# Mutating a minibinder against a structural head protein

The target was a structural head protein: MNNTNQFVKTIVDYQAILDALIYKTNENWNKYGMHYHLNDVSHITIRDHRTVGFFIGRQSGSTTALMEFSKRYPGECLAVFTDERIRRGAQDKLSKTPDNIIPYLTTFKLRSYIHKSGLSTIQKDFNENLLSDIRYILVDNASYNLNLRGITDKEFNQWVADTFGTSVIVVRFS

The starting binder was: MSPEERQRFAIEMYMALAIIAAFKILKAAEAGERVSPELAERFRSNLRKIAEESPEELARFIEEHFFLLRAALEFLRRQH

In silico complex, binder last:
């Protein structure tokens, strides 16, 4: 006879959810990507065919899920945080092993670049081969993050397409 | 937008690209593969670009990411 109550705890497996979303997106891209490329402007292609994500409430572990995703794809992820303080807070909770360090940008600085399109020196300094190594753009608190900086989804998606092409996947963590 | 703001964003991009290149170098090392001359040059070039913009920012970058950058540089030195 049991003397203890057992508690069932439901744990959301964010990595399994992201894998399923990415799998389906890539399946459609493999079947129909030539059609999308020929018929859509690049920011719409990113919005409709290369963006996955989920919206879950506050205190849901979304930034932790972002960091865990990046560890599965070392060298293939670029994170987008609001600013350096938020990025440092996210990374300071992890050990400083190489697989816990994530390449990143901040929307605080990115806003200036996005709104000043045509900074050709920066674009020329990028090695297209090195930029093509990025497969995932991981946007922390995406709706809040972009909105705070006055960056529209169109502007962000156009910057992604211009910088990384339309084969990259944008993963929005909220 | 000031030229200083544009420069700081460029530095942030070069830092991100250097980290990405370092991960690729270490992945090749783990696989027992040689790092292509192109990848090695991408890594060195991004570090050089940071230094050209600001030696102080390069010093901070190396300090913050020391183990990653050292591991990548050490592997490159060991191969032909």
């Amino acid at each position: 006879m049991n003397n203890t109550n057992q508690f069932v705890k439901t744990i959301v497996d964010y990595q399994a959810i992201l894998d399923a979303l990415i799998y389906k997106t890539n399946e459609n891209w493999n079947k129909y990507g030539m059609h999308y490329h020929l018929n859509d402007v690049s920011h719409i292609t990113i919005r409709d065919h290369r963006t996955v994500g989920f919206f879950i409430g506050r205190q849901s572990g979304s930034t932790t899920a972002l960091m865990e995703f990046s560890k599965r794809y070392p060298g293939e992820c670029l994170a987008v945080f609001t600013d350096e303080r938020i990025r440092r807070g996210a990374q300071d909770k992890l050990s400083k092993t190489p697989d816990n360090i994530i390449p990143y940008l901040t929307t605080f600085k990115l806003r200036s670049y996005i709104h000043k399109s045509g900074l050709s020196t920066i674009q020329k300094d990028f090695n297209e081969n090195l930029l093509s190594d990025i497969r995932y753009i991981l946007v922390d608190n995406a709706s809040y993050n972009l909105n705070l900086r006055g960056i529209t989804d169109k502007e962000f998606n156009q910057w992604v397409a211009d910088t990384f092409g339309t084969s990259v996947i944008v993963v929005r963590f909220s | 937008m000031s030229p200083e703001e544009r420069q700081r964003f460029a530095i942030e991009m070069y830092m991100a690209l250097a980290i990405i290149a370092a991960f690729k170098i270490l992945k090749a090392a783990e696989a027992g593969e040689r790092v292509s001359p192109e990848l090695a040059e991408r890594f060195r070039s991004n570090l050089r670009k940071i230094a050209e913009e600001s030696p102080e920012e390069l010093a901070r970058f190396i300090e913050e990411h020391f183990f990653l950058l050292r591991a990548a540089l050490e592997f490159l030195r060991r191969q032909h």

All structures and effects on binding described here were computed predictions rather than measurements.

1. The first mutant carried M1Y, in the binder's opening loop, where methionine had rested against target S112 and K116. With M1Y in place, the binder was predicted to underperform the starting design, which remained the reference (the best design so far). The mutant could not be placed reliably on the target. A rigid ring may have fitted less well than flexible methionine.

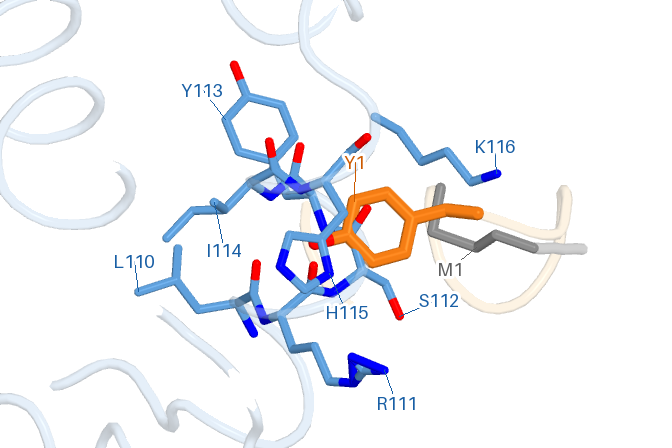
M1Y overlaid on the reference near target S112 and K116, with the old side chain gray, the new one orange and target residues blue. These views use one predicted model apiece and draw its polar contacts as dashes; a bond that most other predictions lack is treated as absent in the text.

2. A16K changed a helix 1 alanine that had only grazed target L78, P103 and Y104. Once A16K was in the sequence, predicted affinity was lower, and the mutation was dropped. No dependable binding arrangement emerged. This largely nonpolar patch probably offered little compensation for taking a charged group out of water.

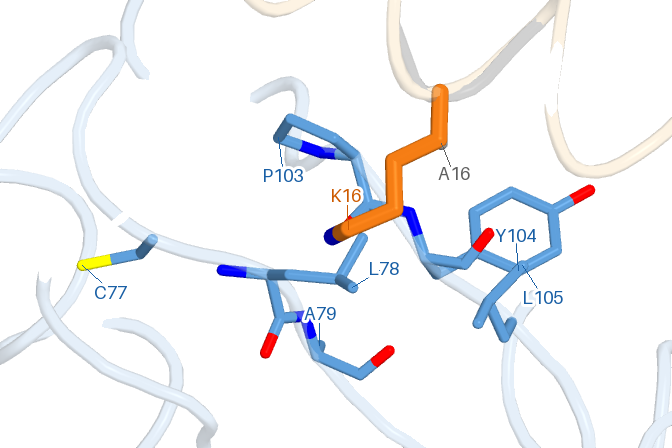
A16K overlaid on the reference near target L78, P103 and Y104.

3. E38H replaced a helix 2 glutamate that had no consistent contact with the target. As a result of E38H, computed affinity decreased, so glutamate was kept. The binder's position became uncertain, and the contacts did not explain the loss.

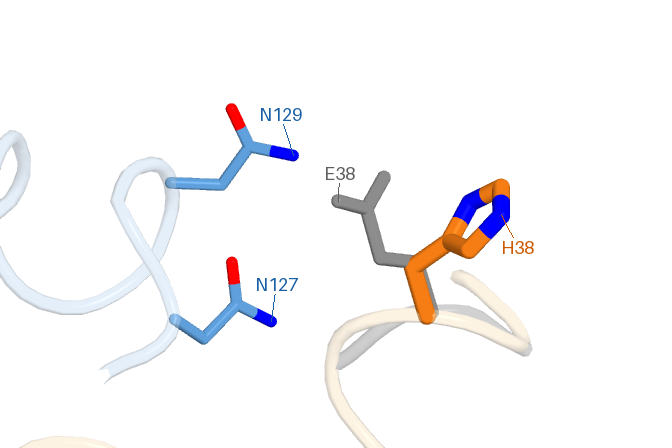
E38H overlaid on the reference near target N127 and N129.

4. F9Y added a hydroxyl to a helix 1 ring that had nestled against target K109, L110 and Y113. With F9Y in place, the binder was predicted to underperform the reference, and phenylalanine stayed. The modelled complex was too uncertain to assign contacts, but the hydroxyl may have lacked room or a hydrogen-bond partner.

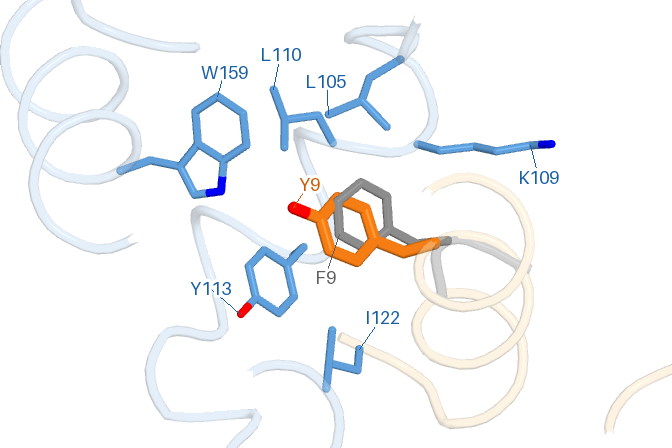
F9Y overlaid on the reference near target K109, L110 and Y113.

5. I19T/R42H altered two helices. Binder I19, in helix 1, had touched target I101 and P103. Binder R42, in helix 2, had lain against target N129 and L130, with a hydrogen bond to the N129 backbone and a salt bridge to D133. Once both mutations were in the sequence, predicted affinity was much higher, and this mutant became the reference. Binder T19 retained target P103, while H42 met target N127. Elsewhere, binder F67 and L68 gained contacts with target K96 and P98, respectively, while binder R6 and A10 lost theirs with target L119 and I122. The smaller side chains may have let the binder settle differently, although neither mutation could be credited alone.

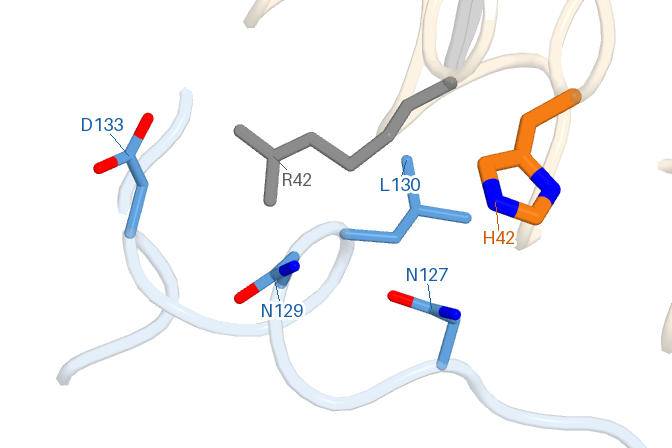
R42H beside target N127, N129, L130 and D133.

6. F9Q/K24Y changed two helix 1 residues. In the new reference, F9 had touched target K109 and Y113, while K24 had contacted target L130, hydrogen-bonded to S132 and formed a salt bridge with D133. As a result of the pair, predicted affinity decreased sharply, and neither was kept. The mutant had no reliable placement. Losing aromatic packing, a charge pair or both could have been responsible.

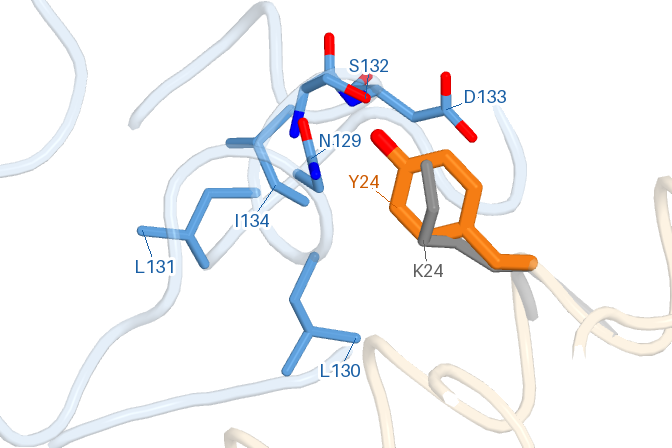
K24Y overlaid on the reference near target L130, S132 and D133.

7. F67E put a carboxylate in helix 3, where phenylalanine had leaned on target K96 and P98. With F67E in place, the binder was predicted to outperform the reference and replaced it, carrying I19T/R42H along. Binder E67 still touched target P98 but no longer K96. Glutamate may have suited a partly exposed position near a positive charge, though no new salt bridge appeared to support that explanation.

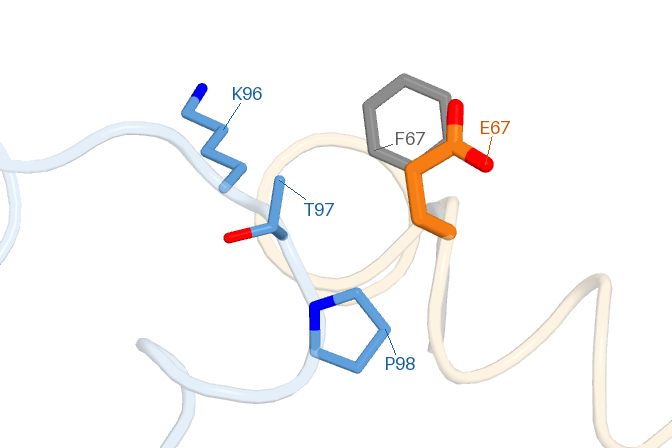
F67E beside target K96, T97 and P98.

8. M13V shortened a helix 1 side chain that had reached target I122 and F126. Once M13V was in the sequence, computed affinity was essentially unchanged, and the reference stood. Binder V13 touched only target F126, and the salt bridge between binder E64 and target R88 disappeared. A smaller hydrophobic contact with F126 was apparently sufficient.

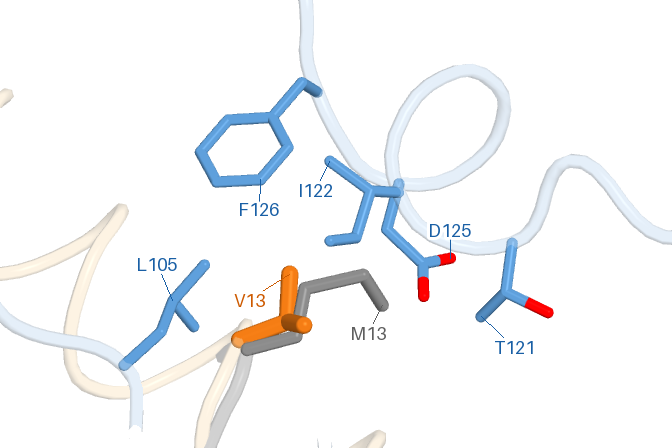
M13V beside target I122 and F126.

9. L39V trimmed a helix 2 leucine that had just brushed target L130. Predicted affinity held about level as a result, and the mutation was not adopted. Binder V39 made no persistent target contact, and binder E64 again lost its salt bridge to target R88. The leucine's glancing contact had probably contributed little.

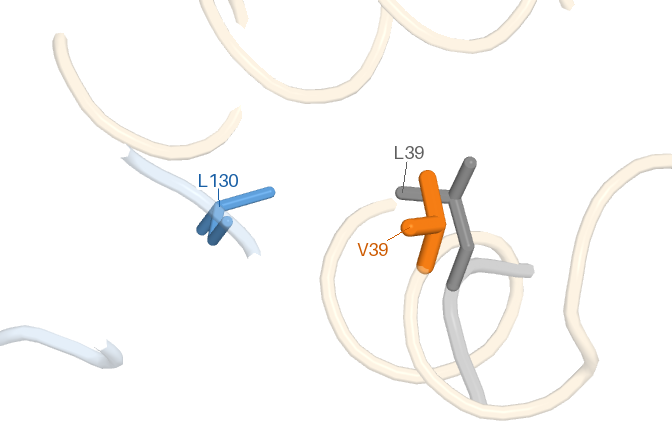
L39V beside target L130.

10. F23R/E64S replaced a helix 1 ring that had covered target P74, G75 and I101, together with a helix 3 glutamate that had paired with target R87 and R88 while lying near the like-charged E84. With both in place, the binder was predicted to fall far below the reference, and the pair was discarded. No trustworthy complex emerged. Placing a charge on a nonpolar patch and removing the salt bridges were both plausible costs, but they could not be separated.

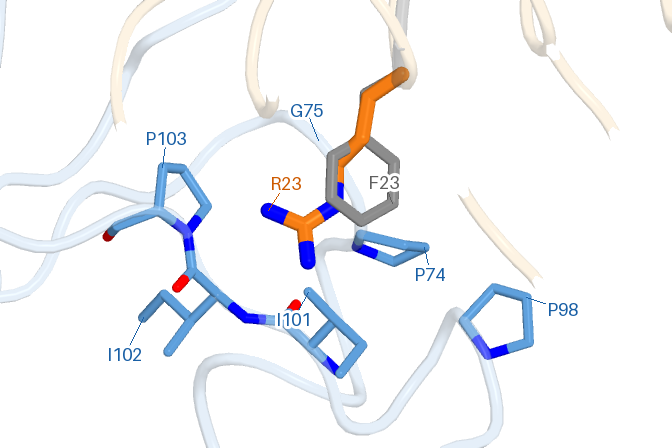
F23R overlaid on the reference near target P74, G75 and I101.

11. M13F/K24V changed two helix 1 positions. Binder M13 had touched target I122 and F126. Binder K24 had lain against target L130, with hydrogen bonds to S132 and the N129 backbone and a salt bridge to D133. Once the pair was in the sequence, predicted affinity was much lower, so the reference was retained. The new contacts could not be established. Valine could not have reproduced lysine's polar bonds, and phenylalanine may have crowded its site. Both mutants lacking K24 had fared badly, but each carried a second mutation.

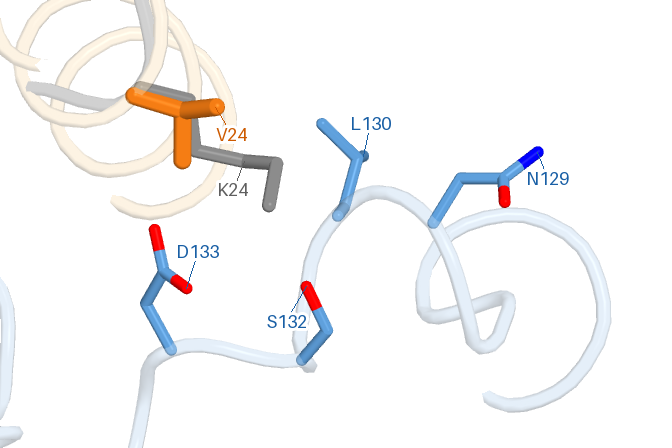
K24V overlaid on the reference near target N129, L130, S132 and D133.

12. E12M/A16I altered neighboring turns of helix 1. Binder E12 had lain along target Y104, L105 and T106, near the like-charged E84, hydrogen-bonding to both the backbone and side chain of T106 and forming a salt bridge with K109. Binder A16 had lightly touched target P103, Y104 and L105. As a result of these mutations, computed affinity decreased steeply, and both were dropped. The binder's placement was unresolved. Loss of the glutamate's polar network was a likely cause, although branched isoleucine may also have fitted poorly against the target strand.

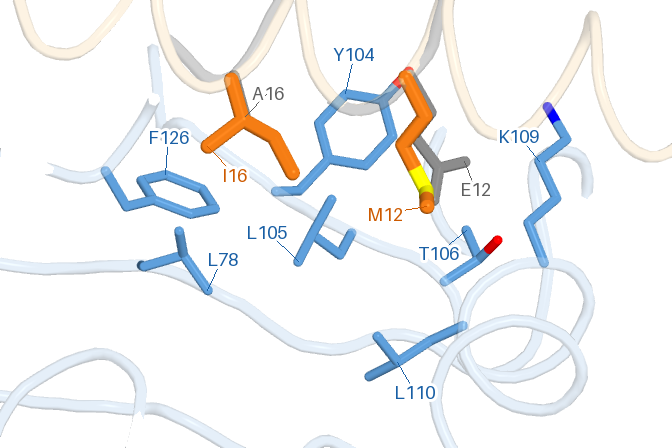
E12M/A16I overlaid on the reference near target Y104, L105, T106 and K109.

13. A16S added a hydroxyl to the same alanine, which had skimmed target P103, Y104 and L105. With A16S in place, the binder was predicted to underperform the reference by a wide margin, and alanine stayed. The modelled binder sat differently, with S16 touching target G165 and T166 and hydrogen-bonding to the T166 backbone. Because serine is small, bulk was an unlikely explanation. Its polarity or weaker preference for helices may have disfavored the original arrangement.

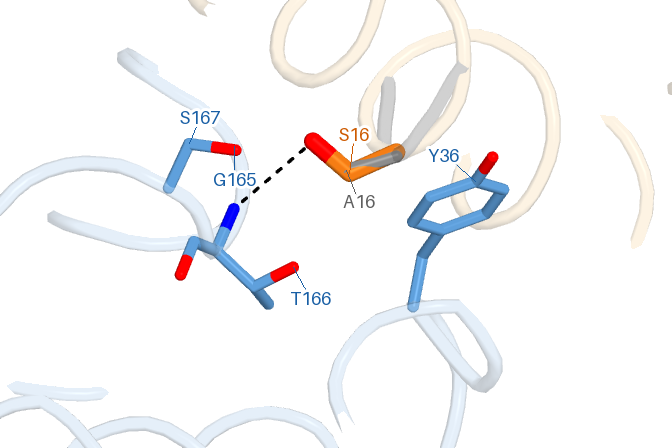
A16S near target G165 and T166, with the reference binder overlaid on the mutant's position.

14. A16L/L39A enlarged the alanine bordering target P103, Y104 and L105 and shortened the leucine that had grazed target L130. Once both were in the sequence, predicted affinity was lower, and neither was carried forward. Binder L16 pressed against target P103 and L105, while A39 had no lasting target contact. Binder F9 traded target L110 for S112, F23 gained target P103, and M1 and R8 lost target S112 and K109, respectively. Leucine at position 16 may have nudged helix 1 aside, although a cost from L39A could not be excluded.

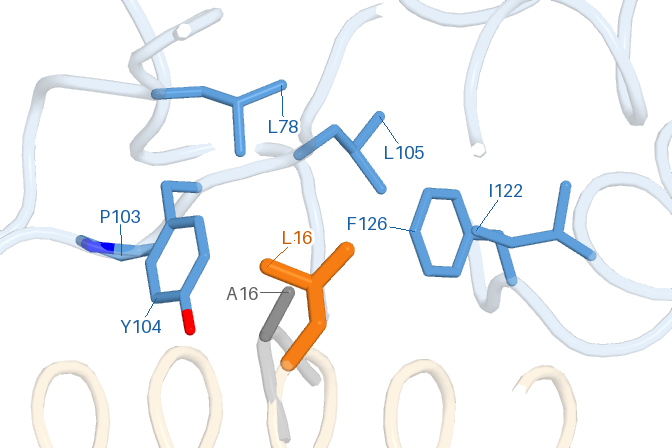
A16L beside target P103, Y104 and L105.

15. H42Q replaced the helix 2 histidine, which in the current reference had hydrogen-bonded to target N127 and touched L130. As a result of H42Q, predicted affinity held roughly steady, and histidine was retained. Binder Q42 kept the contact with target L130 without the hydrogen bond, while binder L17 exchanged target F126 for L131. The bond to target N127 therefore seemed dispensable.

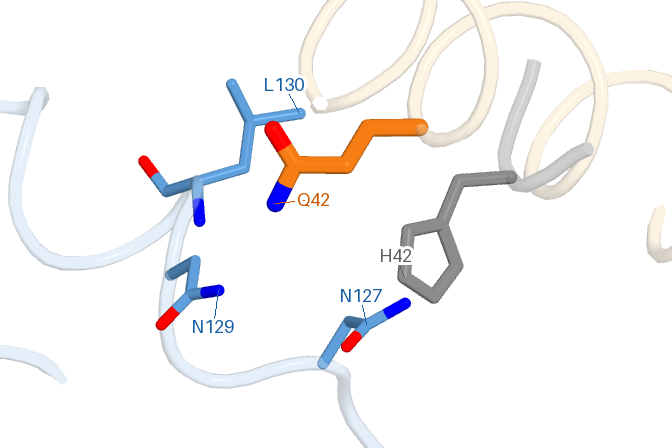
H42Q beside target N127, N129 and L130.

The best design overall carried I19T/R42H/F67E. Its interface was modelled with confidence, and it was predicted to bind far better than the starting design.

Its sequence was: MSPEERQRFAIEMYMALATIAAFKILKAAEAGERVSPELAEHFRSNLRKIAEESPEELARFIEEHFELLRAALEFLRRQH

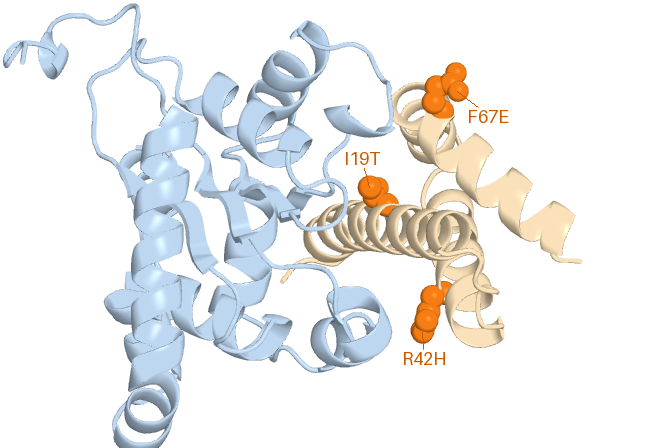
The final complex, with the target pale blue, the binder pale orange and the side chains of I19T/R42H/F67E as orange spheres.

The predictions favored a binder whose first helix combined nonpolar packing with polar anchors. Binder F9 lay against target L110 and Y113, M13 and L17 against target F126, I20 against target P103 and I134, and F23 against target P74, G75 and I101. The likely anchors were glutamate at position 12, for target T106 and K109, and lysine at 24, for target S132 and D133, supported by helix 3 glutamate 64 facing target R87 and R88. Evidence for these anchors and for F23 came only from contacts and double mutants.

The predictions also favored methionine at binder position 1, alanine at 16, glutamate at 38 and 67, and threonine at 19 together with histidine at 42. Valine at 13 or 39 and glutamine at 42 were tolerated. The changes to avoid were tyrosine at 1 or 9, polar or bulkier residues at 16, and combinations that removed the charged anchors.